Student: The target is a YecA family protein from a Xanthomonadales bacterium: MIPYKPFAQQLKDNNVIATPAELHGHASGMLVVNHDMEVSHWIKLILEDYCFEGSNQSKLIPVLTALFDFAKDKLTADNYTFNLLLPADDNELSYRLEALSTWCSIFLTGMAYAGLKSDKNMHNDAHEFILDLEKIAKVDTMSGDSQGEEADFVELVEYVKAGTILLYQEFVQS

The starting binder is an antibody Fv: VH: EVQLQQSGPELVKPGASVKMSCKASGYISPDALMHWVKQKPGQGLEWIGYIRISDGLSKYNEKFKGKATLTSDKSSSTAYMELSSLTSEDSAVYYCARLDKLEYWGQGTLVTVSA VL: DIVMTQSPATLSVTPGDRVSLSCRASQSIVFKLHWYRQKSHESPRLLIKYANDLESGIPSRFSGSGSGSDFTLSINSVEPEDVGVYYCQNGLRHPPTFGSGTKLEIK

Folding the sequences together gives this model.
Amino acid sequence: MIPYKPFAQQLKDNNVIATPAELHGHASGMLVVNHDMEVSHWIKLILEDYCFEGSNQSKLIPVLTALFDFAKDKLTADNYTFNLLLPADDNELSYRLEALSTWCSIFLTGMAYAGLKSDKNMHNDAHEFILDLEKIAKVDTMSGDSQGEEADFVELVEYVKAGTILLYQEFVQS
Amino acid sequence: EVQLQQSGPELVKPGASVKMSCKASGYISPDALMHWVKQKPGQGLEWIGYIRISDGLSKYNEKFKGKATLTSDKSSSTAYMELSSLTSEDSAVYYCARLDKLEYWGQGTLVTVSA
Amino acid sequence: DIVMTQSPATLSVTPGDRVSLSCRASQSIVFKLHWYRQKSHESPRLLIKYANDLESGIPSRFSGSGSGSDFTLSINSVEPEDVGVYYCQNGLRHPPTFGSGTKLEIK
């Protein structure tokens, strides 16, 4: 288990611009496309795209490795224990929804980095999920009505969790 | 309501350095990044780098490492860019911009490098 | 670096025409493509973010489409005020890169 808020502070203290949701989404997106992806390759991408100049790599590498390995272990487990790394539910709904939107956006980015091409053959359910991820990634959290939306948020998170597992199963069998 | 005011035009000799400023007025998020963009006369746009004004952390386009240096002053909400070892290739308009959730551009600072 | 290729370089039109401007990325940028317009002697202005999200205050005659590596900006009835240079920008990978621009002119 990775506690979100302490991890977010650790990333900030080490000059990482990305949030825990962004890092977890990125790693998960790469891993569903290529579960054999080397952690060192992922870390290189994170250092290139999501860290300020002068970040302390010796302090960051163990932290990023732990996150990547955590995502991989949960995705490859045969027990459906994979969960999105998001802020705890005692935070405002708008903040959690923005984190979900960001997770989905960067998950798509991770899949593209791992080599997913727009013309890849896949079952209709997998293709439809990818289209839904794009819609979720573009949600405007600044204009949303939060009343009555907690159940919808929970359902959306469960949908993304199930769809991520579906994509993993789709691509591991190819 | 955020406005970006850049310093005035600069006429400089080859080999010299120039430092320009970009002051933000209005509310600035502590996480806000100030971007810098180069545009040579009659040409397109080229991203230089960004800086977080609150703590001065920055990231550069590799092409501009060694040429541009970004700094900031949190108390005045001002970002600075210094260009060193100037050549005629550095003659351009330089924009500061907020390119995150809210998009704002400064008016540009014209730099002319003339022998 | 991701290379952004715009076409055509110049487009001469009559007011009322429907126009389309093309932008191609050298590798997929998913939907993280932004469109700007720069009028003569002005700063660039964001028109469309994330391929198809129209910015507040931009007329509805502007629209964006595409995903992956091929993107289009459309103006469904060009007005004289739309003259300028249009740039697309990679918003996915470091460094953010711009296309070379499409100059829109009135005949």

Where do they meet?

Tutor: The VH loops gather around target F52, with E53 nearby. VL lies against helices bearing S105, L108, T109, Y113 and K138. Numbering is sequential along each chain, and binder residues always carry VH or VL. Every structure here, and every verdict on binding, is computed rather than measured.

Student: What is the expected outcome of the first round, VH L33M/VL Y50L?

Tutor: Probably unchanged binding, so neither swap is kept. In CDR-H1, methionine covers target I17 and F52 as leucine does. In CDR-L2, leucine sits closer to K138 than tyrosine and makes a backbone hydrogen bond, without evident benefit.

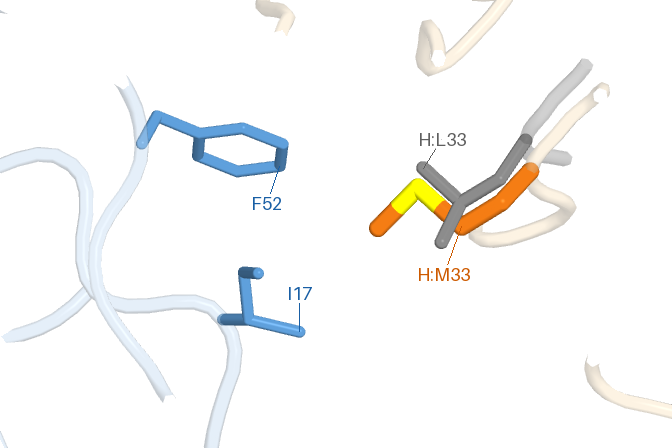
VH L33M beside target I17 and F52, with the old side chain gray, the new one orange and target residues blue. Only one of the repeated predictions is pictured each time, with dashes for its possible hydrogen bonds; the text follows the consensus of the predictions, so the two can differ.

Student: Is VL S28M likely to make the binder stickier?

Tutor: Yes, likely stickier, and it enters the working design. This CDR-L1 serine only grazes A112, whereas methionine reaches K117 in a target loop. The longer, nonpolar side chain presumably buries more surface.

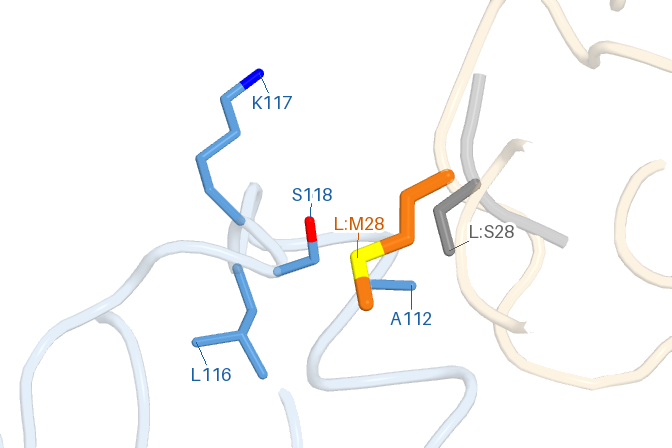
VL S28M with target A112, L116, K117 and S118.

Student: Does VL L92A give a better binder than the working design?

Tutor: No, a poorer one is predicted. Leucine in CDR-L3 rests against T109 and Y113, while alanine just brushes D49 and Y113. Its neighbours gain contacts with D49, but VL M28, V30 and K32 each lose one, suggesting that leucine helps seat CDR-L1 too.

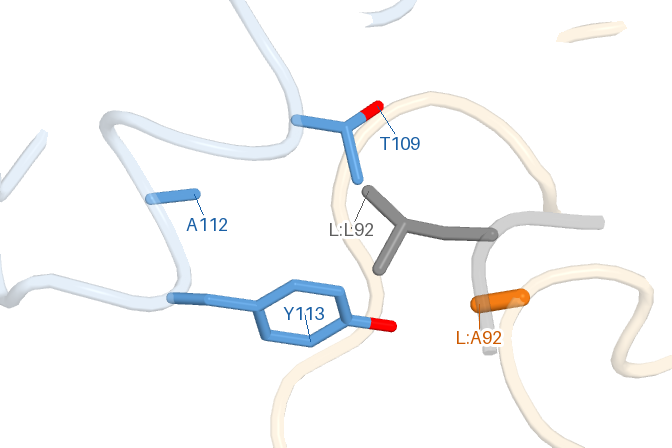
VL L92A with target T109, A112 and Y113.

Student: With VL F31L/L92W, would binding remain the same?

Tutor: No, it is predicted to fall sharply. VL F31 normally spans L108, E134, A137 and K138, and VL L92 covers T109 and Y113. With both replaced, no reliable pose emerges, so I cannot describe new contacts or divide the blame.

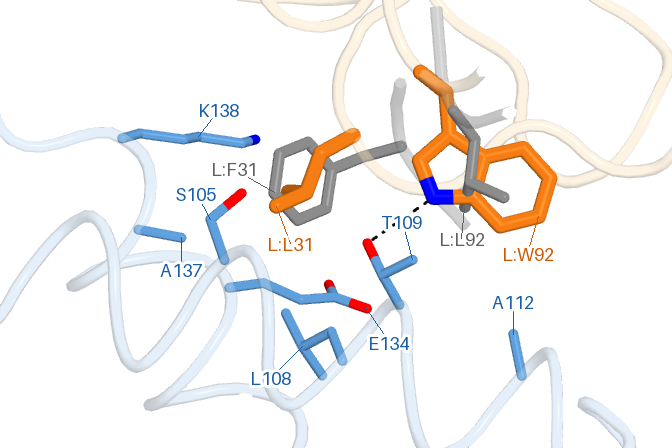
VL F31L/L92W with target S105, L108, T109, A112, E134, A137 and K138.

Student: What does VH L57N/VL N52K do to the interaction?

Tutor: It loosens it in the model. In CDR-H2, asparagine trades leucine's packing against N15 for a hydrogen bond, still touching F52. In CDR-L2, lysine loses asparagine's hydrogen bond to K138 and puts like charges near each other. Either swap could be responsible.

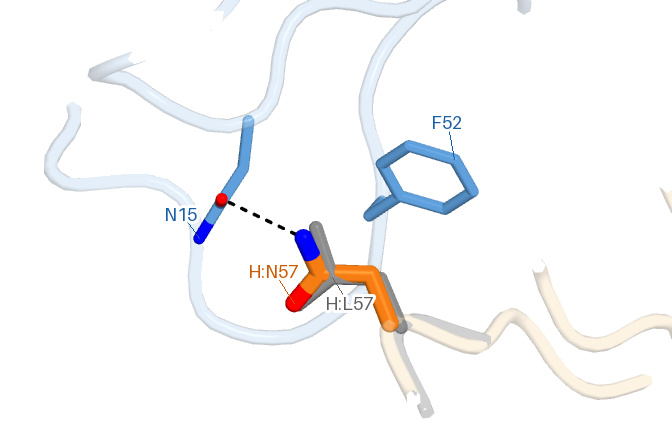
VH L57N with target N15 and F52.

Student: What should we expect from VH S58Y/VL Y50Q?

Tutor: Probably improved binding, and both join the working design. Tyrosine in CDR-H2 keeps serine's backbone-to-backbone hydrogen bond with E53 and adds packing against it. Glutamine makes a backbone hydrogen bond to K138, which the old tyrosine scarcely reaches. Elsewhere, hydrogen bonds form to N15 and E134, while VL R93 loses its salt bridge with D49. The credit belongs to the pair.

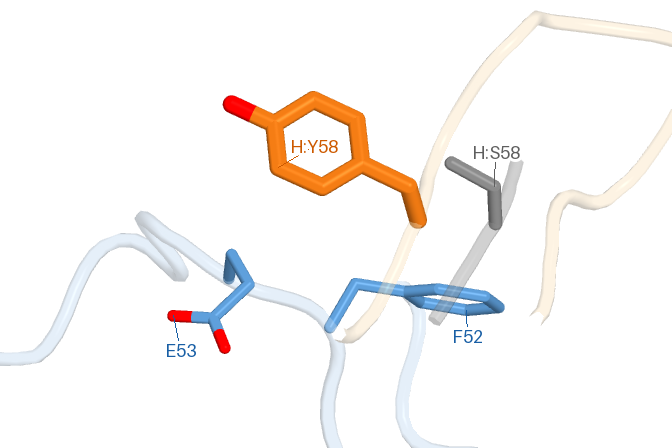
VH S58Y with target F52 and E53.

Student: Is VH L33A likely to be stickier?

Tutor: No, likely less sticky. Leucine leans on F52, but alanine has no lasting target contact. Since methionine also reaches that ring, the position seems to need some length.

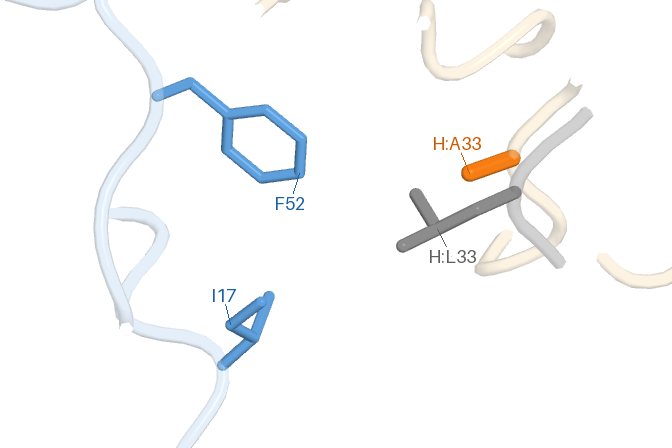
VH L33A with target I17 and F52.

Student: Is the VL D53Y/R93K version a better binder?

Tutor: No, they are predicted to be on par, so we keep neither swap. The CDR-L2 aspartate hardly meets K138, and tyrosine finds no stable partner. In CDR-L3, lysine lies against Y113 like arginine, both offering a long aliphatic stem and a positive charge.

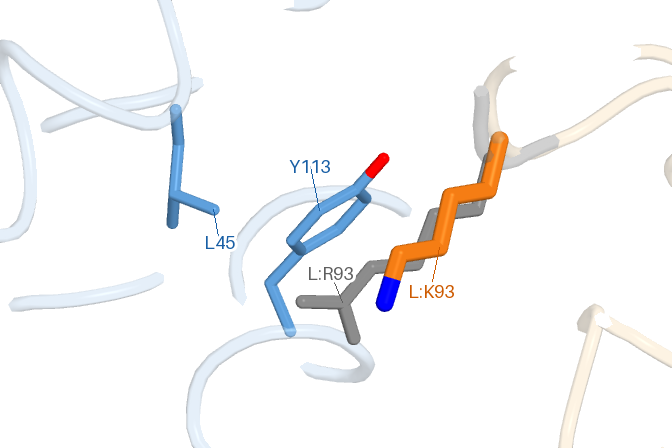
VL R93K with target L45 and Y113.

Student: If VH Y50F/VL D53K were the only difference, would binding stay the same?

Tutor: Yes, it is expected to, and the working design stands. Phenylalanine in CDR-H2 retains the F52 contact and adds I17, so the tyrosine hydroxyl looks dispensable. Lysine packs against K138 and hydrogen-bonds to its backbone, more contact than aspartate makes, yet the pair brings no gain.

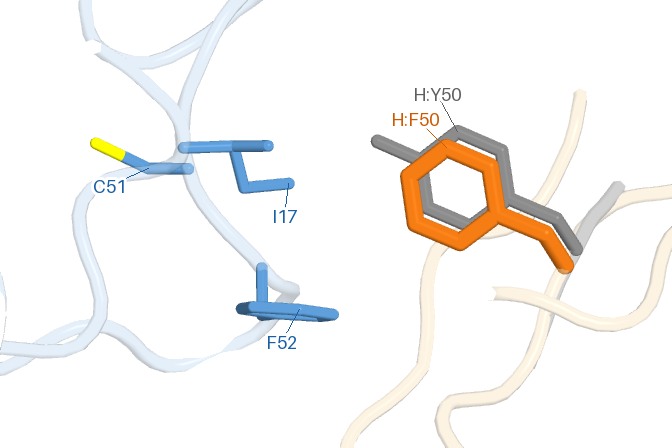
VH Y50F with target I17, C51 and F52.

Student: What does VL D53K/L92I do?

Tutor: Nothing notable; the modelled interaction holds, and neither is adopted. Lysine again lies against K138. Isoleucine keeps T109 but loses Y113. VL R93 gains a salt bridge with E48, while VL M28 and K32 lose contacts. A side chain of leucine's size appears tolerable, at least in this pairing.

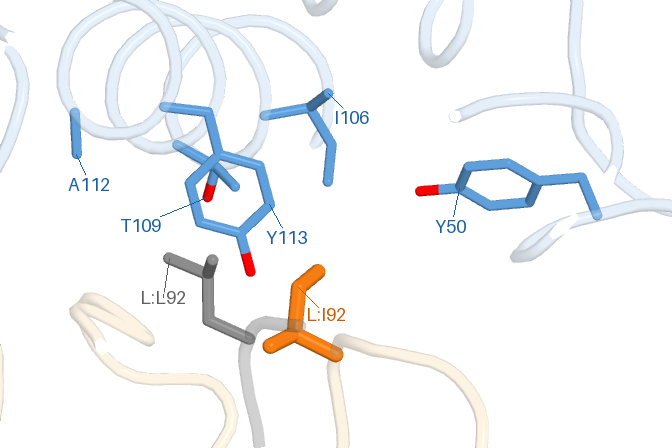
VL L92I with target Y50, I106, T109, A112 and Y113.

Student: What is the expected outcome of VL V30F?

Tutor: Probably improved binding, so it is carried forward. This CDR-L1 valine touches only L108, whereas phenylalanine covers L108, M111 and A112. The ring plausibly buries more of that hydrophobic helix surface. VL K32 also gains a hydrogen bond to the S105 backbone, and VL M28 shifts to S118.

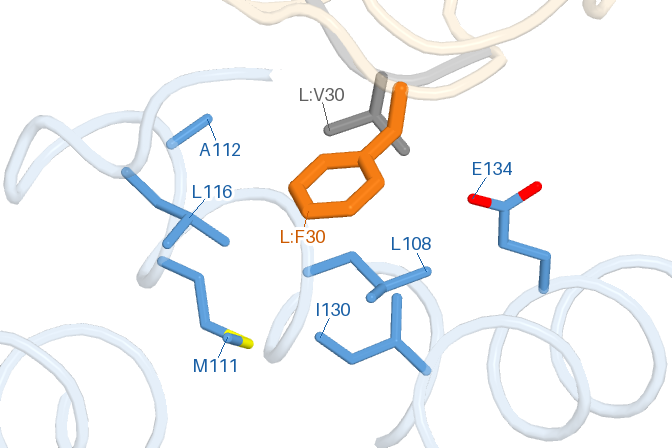
VL V30F with target L108, M111, A112, L116, I130 and E134.

Student: Is VL H94R likely to add stickiness?

Tutor: No, binding is likely unchanged, so histidine stays in CDR-L3, against D49. Arginine instead hydrogen-bonds to the I17 backbone and touches target Y50. Other polar contacts appear, but packing on F52 and S105 is reduced, so the changes may cancel.

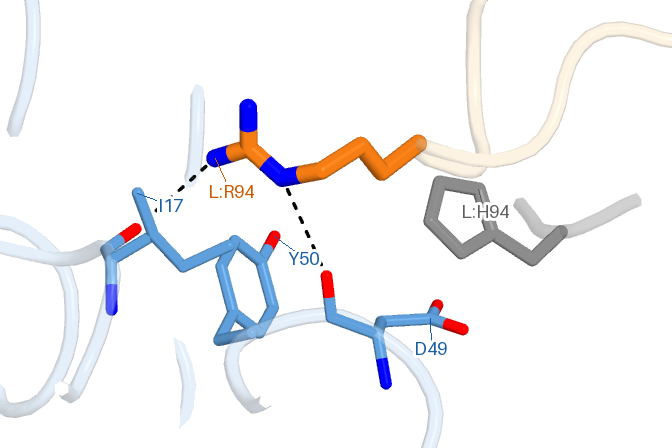
VL H94R with target I17, D49 and Y50, the old binder laid onto the new pose.

Student: Does VH L33Y beat the working design?

Tutor: No, the prediction puts them level, and leucine remains. Tyrosine meets F52 just as leucine does, while nearby contacts come and go. Once the side chain reaches that ring, extra bulk seems to add nothing.

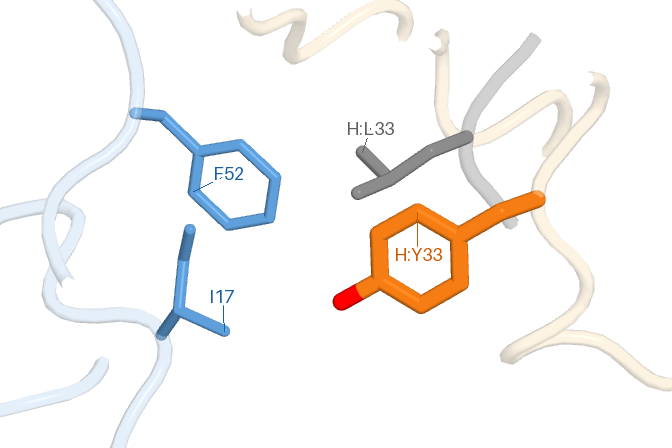
VH L33Y with target I17 and F52.

Student: With VL L92W alone, would binding remain the same?

Tutor: No, a large decrease is predicted. Tryptophan touches the same T109, A112 and Y113 as leucine, though VL F30 loses M111 and VH Y50 loses I17. Those contacts hardly explain so large a drop; perhaps the bulky ring disturbs the fit. This swap could also account for the earlier VL F31L/L92W result, leaving F31L's own effect unknown.

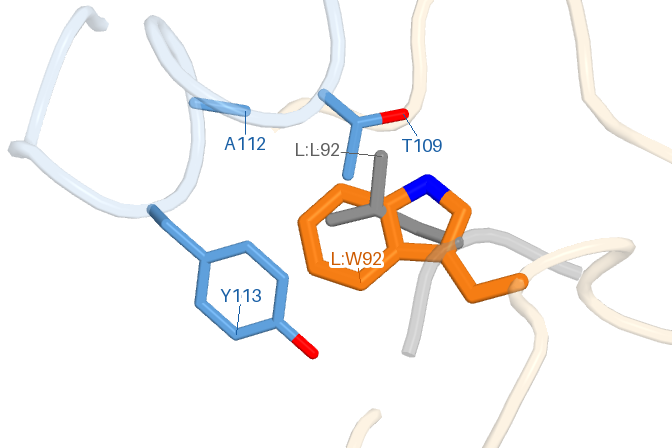
VL L92W with target T109, A112 and Y113.

Student: What does VL K32R/Q50Y do to the interaction?

Tutor: It is predicted to loosen it. Arginine in CDR-L1 keeps hydrogen bonds to S105 and T109, but loses lysine's packing on S105 and its bond to that backbone. Tyrosine retains glutamine's backbone bond to K138. Lysine may fit more snugly, but the reversion to tyrosine could also contribute.

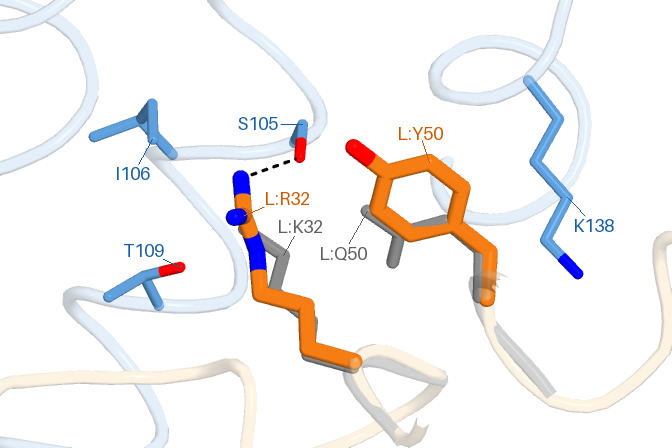
VL K32R/Q50Y with target S105, I106, T109 and K138.

Student: Which design is best overall?

Tutor: The one carrying VH S58Y and VL S28M/V30F/Y50Q. It has a confidently modelled interface and is predicted to bind far better than the start: VH: EVQLQQSGPELVKPGASVKMSCKASGYISPDALMHWVKQKPGQGLEWIGYIRISDGLYKYNEKFKGKATLTSDKSSSTAYMELSSLTSEDSAVYYCARLDKLEYWGQGTLVTVSA VL: DIVMTQSPATLSVTPGDRVSLSCRASQMIFFKLHWYRQKSHESPRLLIKQANDLESGIPSRFSGSGSGSDFTLSINSVEPEDVGVYYCQNGLRHPPTFGSGTKLEIK

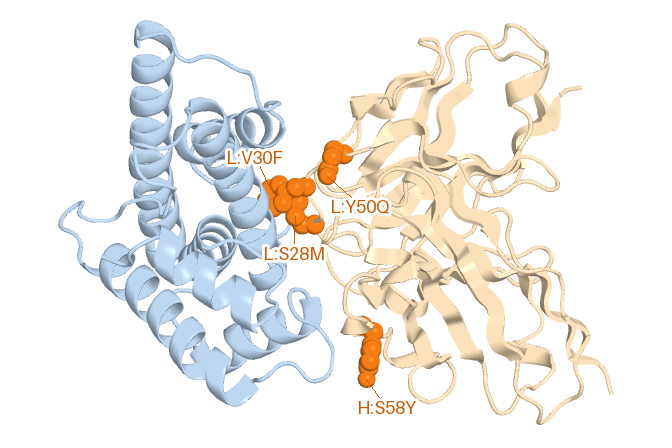
The whole final complex, target pale blue and binder pale orange, with side chains that differ from the start as orange spheres.

Student: What does this target want from a binder?

Tutor: The predictions favor nonpolar coverage of two patches. On the helices, that means an aromatic ring at VL 30 over L108, M111 and A112, a long methionine at VL 28 reaching the adjoining loop, and a leucine-sized residue at VL 92. Around target F52, VH 33 needs reach, with leucine, methionine or tyrosine all serving, while VH 50 accepts tyrosine or phenylalanine.

They also favor VH Y58 beside E53 together with VL Q50 beside K138. VL F31, K32 and N52 and VH L57 are sensible to keep, although each was changed only in a pair. VL 53, 93 and 94 appear more forgiving. Avoid alanine at VH 33 or VL 92, and especially tryptophan at VL 92.